# Designing a minibinder for a fish chemokine

The target is a C-X-C motif chemokine 11-like protein from Cyprinidae, the carp family. Its site comprises an exposed strand edge, a neighboring helix and a proline-rich loop.

Target sequence: MEVEGQNKFHKGRCLCADKGVDVVLPKNIEKFEIIPPSPSCGKQEIIVTLKSTERKCLNPESKFTQNFIKRALEKI

Starting design, 94 residues: MEELTMEEIFEIVKRRFERIMRRLKRLARSLRRIRFYAKRDDDRIIFIITLEEEDDNNDDDEEDDEQLLIIAAVIIIRRFRPEIIRRLLRRHHQ

Every structure and binding outcome described here comes from computational prediction, and none is measured.

The binder's second strand pairs with target E30, F32 and I34. Its second helix covers target F32, I34 and I69, and its third helix meets the target loop around P37. Each trial makes several replacements in the reference, the best binder so far, which is initially the starting design.

## Trial 1

Q: What follows from I to L at position 45, I to M at 48 and I to Q at 85?

A: The variant ranks worse and is dropped. Binder M48 shifts from target K31 to E33, while L45 and Q85 only graze the target prolines that the isoleucines covered. Binder R86 and L89 also lose their loop contacts, suggesting that a looser hold there is costly.

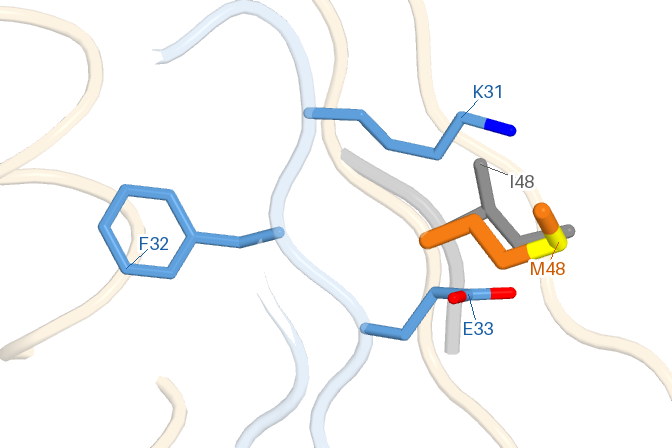
I to M at position 48, with the old side chain gray, the new one orange and target K31, F32 and E33 blue. Here and below, any dashes link polar atoms that lie close in one sampled model; a bond that most other predictions lack is treated as absent in the text.

## Trial 2

Q: What about D to M at position 43, I to M at 70 and 85, and F to H at 80?

A: Predicted affinity is far lower, and the binder cannot be reliably placed. In the reference, D43 hydrogen-bonds to target S40, I70 nestles against target F32 and F68, and I85 covers target P36 and P37. Methionine cannot reproduce aspartate's side-chain hydrogen bonding, though any of the replacements could contribute.

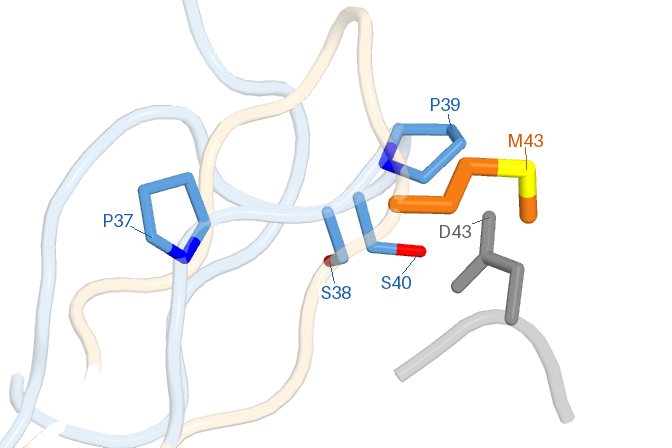
D to M at position 43, overlaid on the reference pose, beside target P39 and S40.

## Trial 3

Q: How does the binder fare with F to V at position 47, A to L at 73 and I to Y at 85?

A: It ranks far worse, with no dependable binding arrangement. Reference F47 rests on target I34 and P36, and the small A73 on target F32. Valine may leave a gap, while leucine and tyrosine may crowd their surroundings.

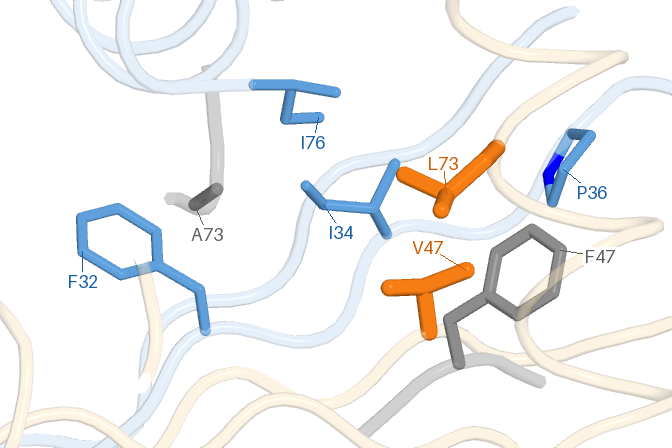
F to V at position 47 and A to L at 73, with target F32, I34 and P36.

## Trial 4

Q: What comes of E to Q at positions 63 and 66, with Q to V at 67?

A: Predicted affinity is about the same, so the reference stays. Binder position 66 trades its salt bridge with target K51 for a hydrogen bond to the target K27 backbone, while 63 and 67 remain peripheral. New packing on target L73 and I76 may offset the loss, or the bridge may matter little.

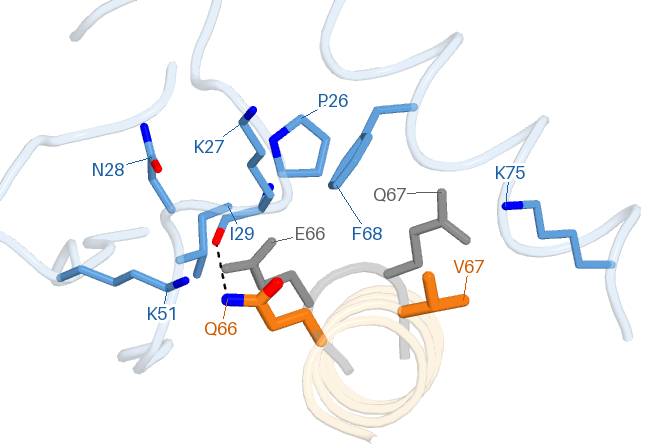
E to Q at position 66 and Q to V at 67, with target K27, K51 and K75.

## Trial 5

Q: What happens with E to A at position 54, I to F at 77, R to L at 78 and P to S at 82?

A: The set is predicted to weaken binding. Binder I77 fits against target I34 and I46, and R78 against target I69, but neither successor keeps a stable contact. Binder S82 merely brushes the loop. Being hydrophobic seems insufficient at position 77, where shape probably matters too.

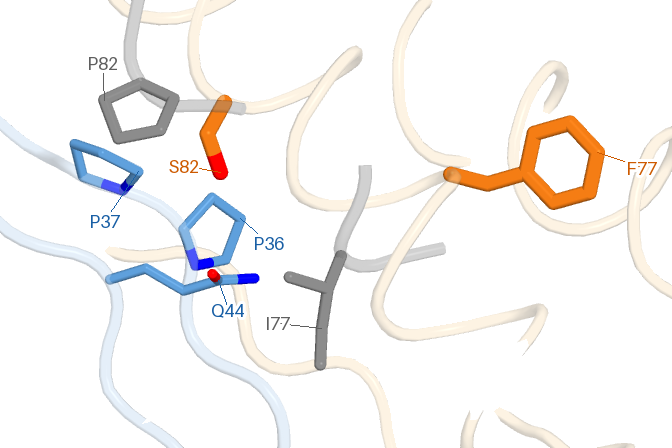
I to F at position 77 and P to S at 82, with the old binder overlaid on the new pose, near target P36, P37 and Q44.

## Trial 6

Q: And E to V at position 66, I to T at 77, I to L at 85 and L to A at 89?

A: This ranks worse. Binder T77 hydrogen-bonds to target Q44 but gives up packing on target I34 and I46. Binder A89 no longer reaches the loop, and V66 cannot form a salt bridge. Reduced nonpolar coverage is a plausible cause.

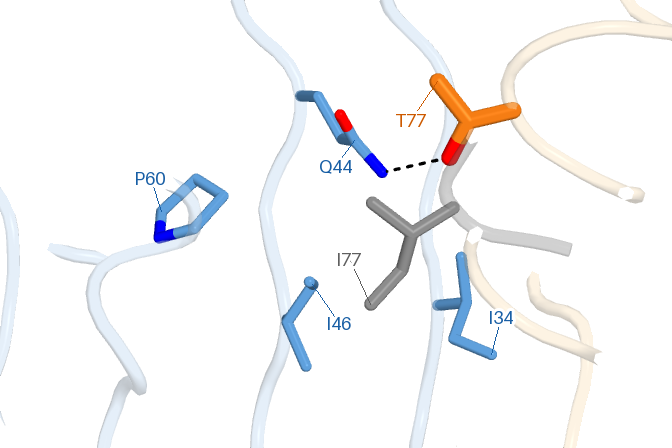
I to T at position 77, with target I34, Q44 and I46.

## Trial 7

Q: What is the effect of R to P at position 35, I to V at 49, E to V at 66 and P to A at 82?

A: Predicted affinity is far lower. The binder shifts: V49 gains packing on target F32, but A82 loses target P37 and Q44, and T50 leaves target E30 and K31. Binder position 35 makes no steady target contact, yet proline lacks a backbone NH and could disrupt the binder's own sheet.

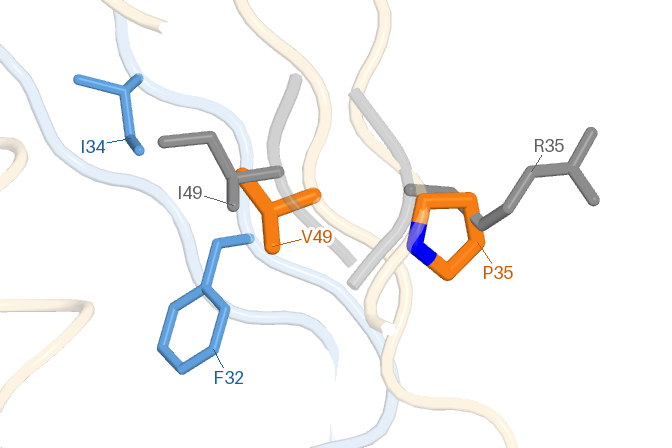
I to V at position 49 and R to P at 35, with target F32 and I34.

## Trial 8

Q: How do I to R at position 20, R to F at 78 and P to A at 82 compare?

A: They are predicted to weaken binding. Binder F78 spreads over target I34, Q44, I46 and I69, but the binder moves, and its M6, I45 and A82 disengage from the target loop. Binder R20 stays outside the interface. A richer local contact need not improve the whole complex.

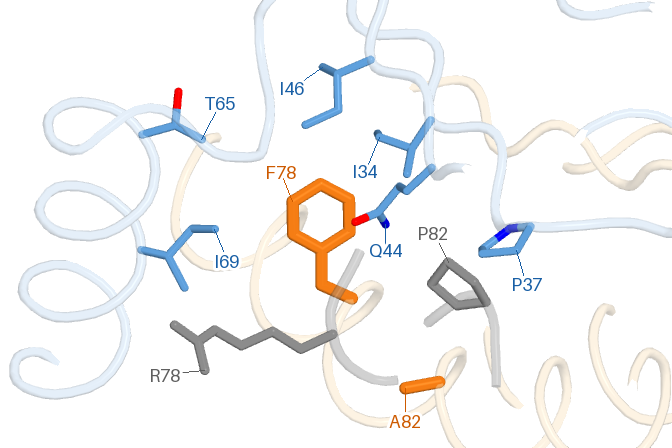
R to F at position 78 and P to A at 82, with target I34, P37, Q44 and I69.

## Trial 9

Q: What results from L to Y at position 51, E to D at 66 and R to K at 78?

A: The variant ranks about level and is not kept. Binder Y51 retains the backbone bond to target E30 and adds packing there, while K78 still touches target I69. The shorter D66 loses the bridge to target K51, which again appears dispensable.

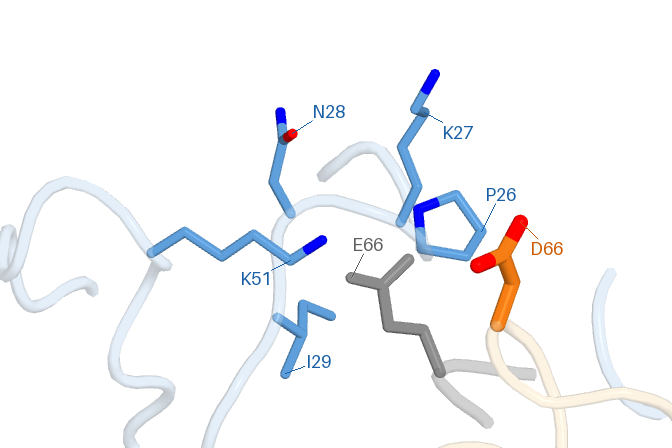
E to D at position 66, with target P26, K27 and K51.

## Trial 10

Q: What about F to H at position 47, I to V at 49 and E to S at 53?

A: Predicted affinity is lower. Strand pairing survives, but binder H47 stops packing on target I34, and M6 and I45 lose their loop contacts. Serine removes a negative charge near target E30, yet any relief seems outweighed, perhaps by the smaller, more polar ring at 47.

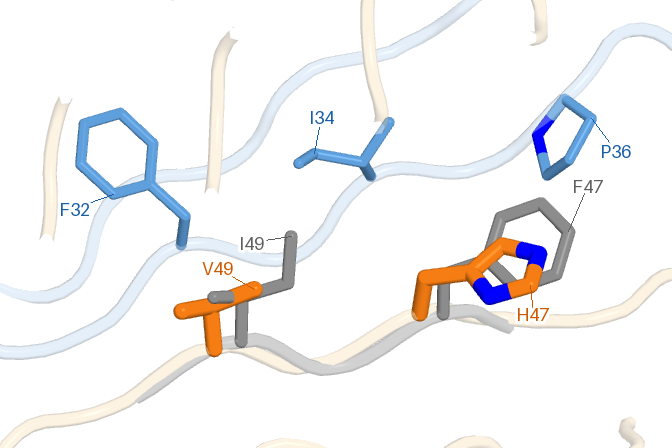
F to H at position 47 and I to V at 49, with target F32, I34 and P36.

## Trial 11

Q: What follows from I to F at position 46, D to E at 64, L to F at 69 and I to V at 76?

A: The set is predicted to strengthen binding and becomes the reference. Binder F46 keeps target I35 and exchanges target E33 for L15, a more natural partner for a nonpolar ring. Binder F69 and V76 keep their predecessors' partners, and E64 has none. Fuller hydrophobic packing may outweigh a hydrogen bond lost by binder T50, though no single replacement can be credited.

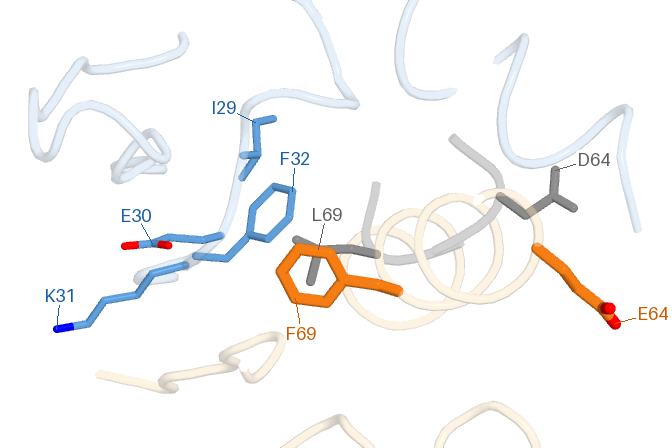
L to F at position 69 and D to E at 64, with target I29 through F32.

## Trial 12

Q: How does the binder fare with I to V at position 49, Q to M at 67 and R to F at 78?

A: Predicted affinity is essentially unchanged, and the reference stands. Binder V49 preserves the backbone bond to target F32, M67 only skims target K75, and positions 74 and 78 lose target L73. Since V49 and F78 are tolerated here, their earlier setbacks may owe more to the accompanying replacements.

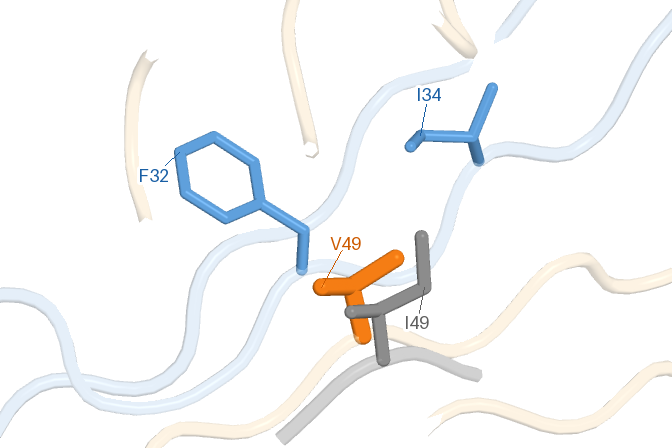
I to V at position 49, with target F32 and I34.

## Trial 13

Q: What happens with T to I at position 50, I to F at 77 and F to A at 80?

A: The design ranks far worse, and its placement is uncertain. Reference T50 hardly meets the target, whereas I77 and F80 both make backbone hydrogen bonds with target Q44. Altering their bulk may unsettle this end of the binder's second helix.

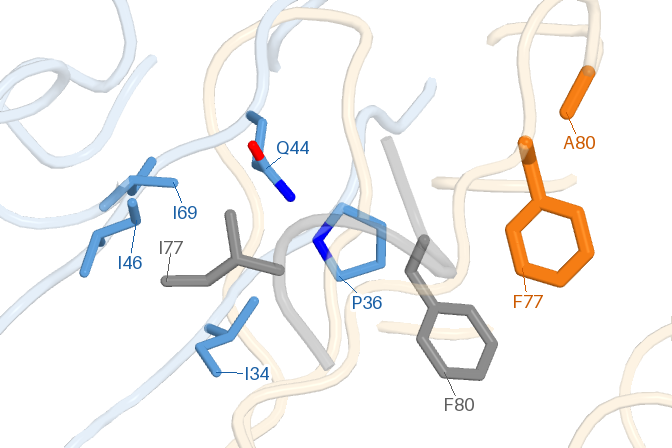
I to F at position 77 and F to A at 80, overlaid on the reference pose, with target I34, Q44 and I46.

## Trial 14

Q: And L to E at position 51, I to Q at 70, I to Y at 77 and F to I at 80?

A: These are predicted to weaken binding greatly, leaving no trustworthy pose. Reference I70 lies against target P26, F32 and F68, and I77 against target I34 and I46. Burying polar groups on these oily surfaces is probably unfavorable.

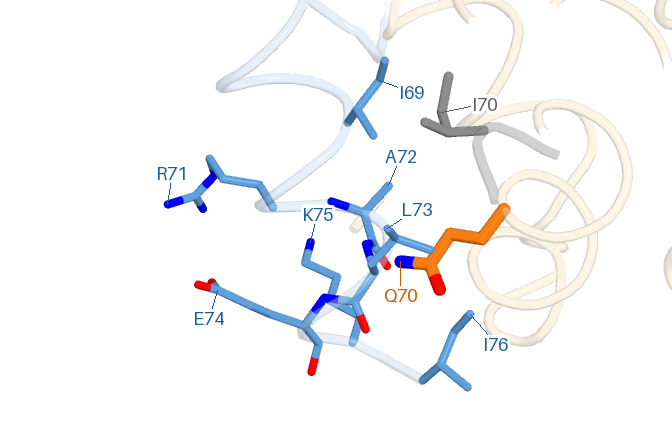
I to Q at position 70, overlaid on the reference pose, with target I69, A72 and L73.

## Trial 15

Q: What comes of F to W at position 46, E to Q at 66, V to Y at 74 and I to E at 77?

A: Predicted affinity is far lower, and no reliable complex emerges. Reference V74 sits against target I69, A72 and L73, where tyrosine may be too large. Binder E77 would bring charge to a hydrophobic patch. Binder Q66, tolerated earlier, is a less likely cause.

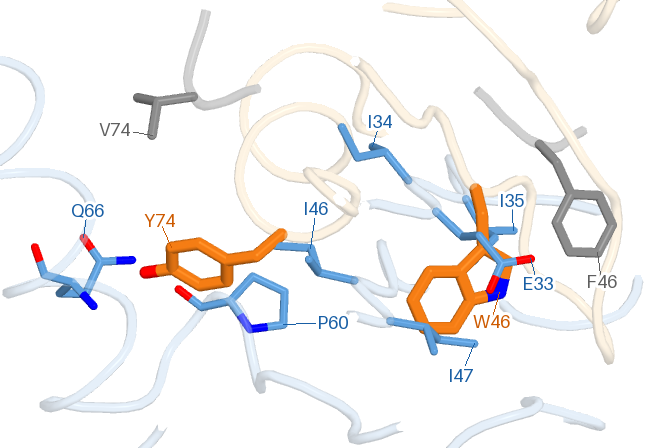
F to W at position 46 and V to Y at 74, overlaid on the reference pose, with target E33, I34 and I35.

## Trial 16

Q: What results from E to L at position 66, V to I at 74, F to M at 80 and R to S at 86?

A: The variant ranks worse. Binder I74 keeps only target I69, and positions 77, 80 and 86 lose their hydrogen bonds to target Q44 or G42. Binder E62 takes over the bridge to target K51, apparently without making up the difference.

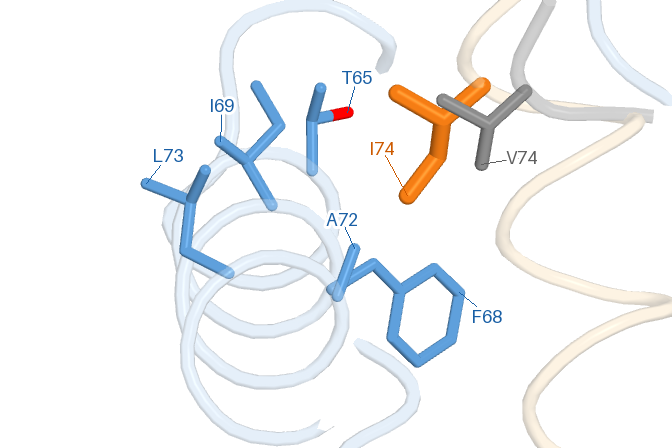
V to I at position 74, with target I69, A72 and L73.

## Trial 17

Q: What is the effect of E to Y at position 53, Q to M at 67 and V to A at 74?

A: Predicted affinity is higher, and all three replacements are kept. Binder Y53 and M67 lie against target K51 and K75 respectively, plausibly using the lysines' nonpolar stems. Binder A74 touches only target I69, which binder I77 now also reaches. Alanine may let the helices settle together, but its contribution is not isolated.

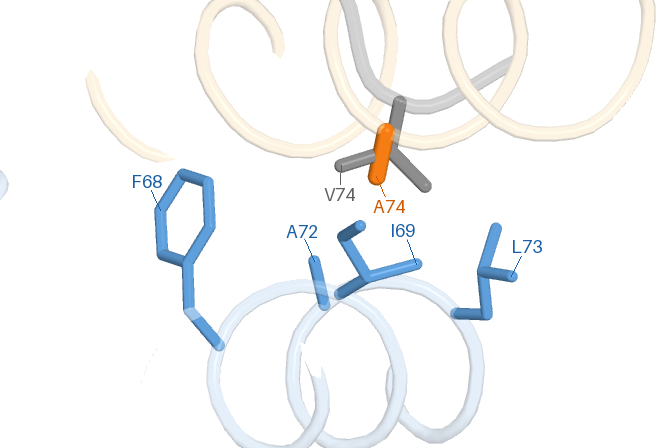
V to A at position 74, with target F68, I69, A72 and L73.

## The resulting design

The best design overall combines the replacements of trials 11 and 17. It ranks better than the start, and its interface is predicted with confidence.

Final sequence: MEELTMEEIFEIVKRRFERIMRRLKRLARSLRRIRFYAKRDDDRIFFIITLEYEDDNNDDDEEEDEMLFIIAAAIVIRRFRPEIIRRLLRRHHQ

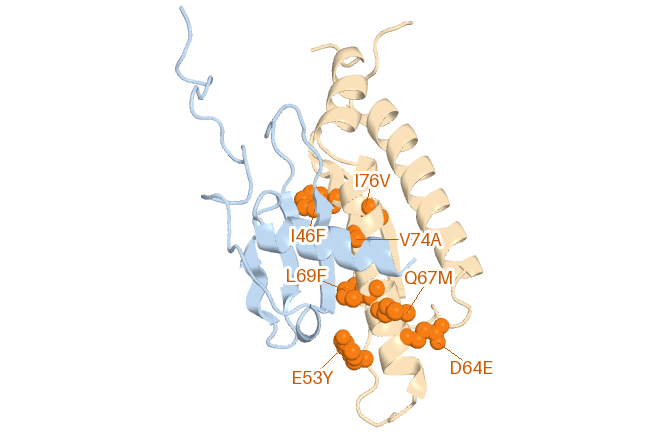
The final complex, with the target pale blue, the binder pale orange and side chains that differ from the start as orange spheres.

## What this target wants

Because replacements always come in groups, preferences at single positions are inferences. The predictions favor a binder strand whose backbone at 47, 49 and 51 pairs with the target's edge, with phenylalanines at 46 and 47 covering nearby nonpolar residues.

On the binder's second helix, they favor a large hydrophobic side chain at 69, isoleucines at 70 and 77, and small residues at 73 and 74. At the rim, binder Y53 and M67 suit the target's lysines, while a salt bridge from 66 appears optional. Against the target loop, the favored binder keeps hydrogen bonds from D43 and R86 and nonpolar packing from I45, P82, I85 and L89.

The predictions disfavor sets that replace binder F47, I70, I77, F80, P82 or I85, add bulk at 73 or 74, or put proline in the binder's first strand.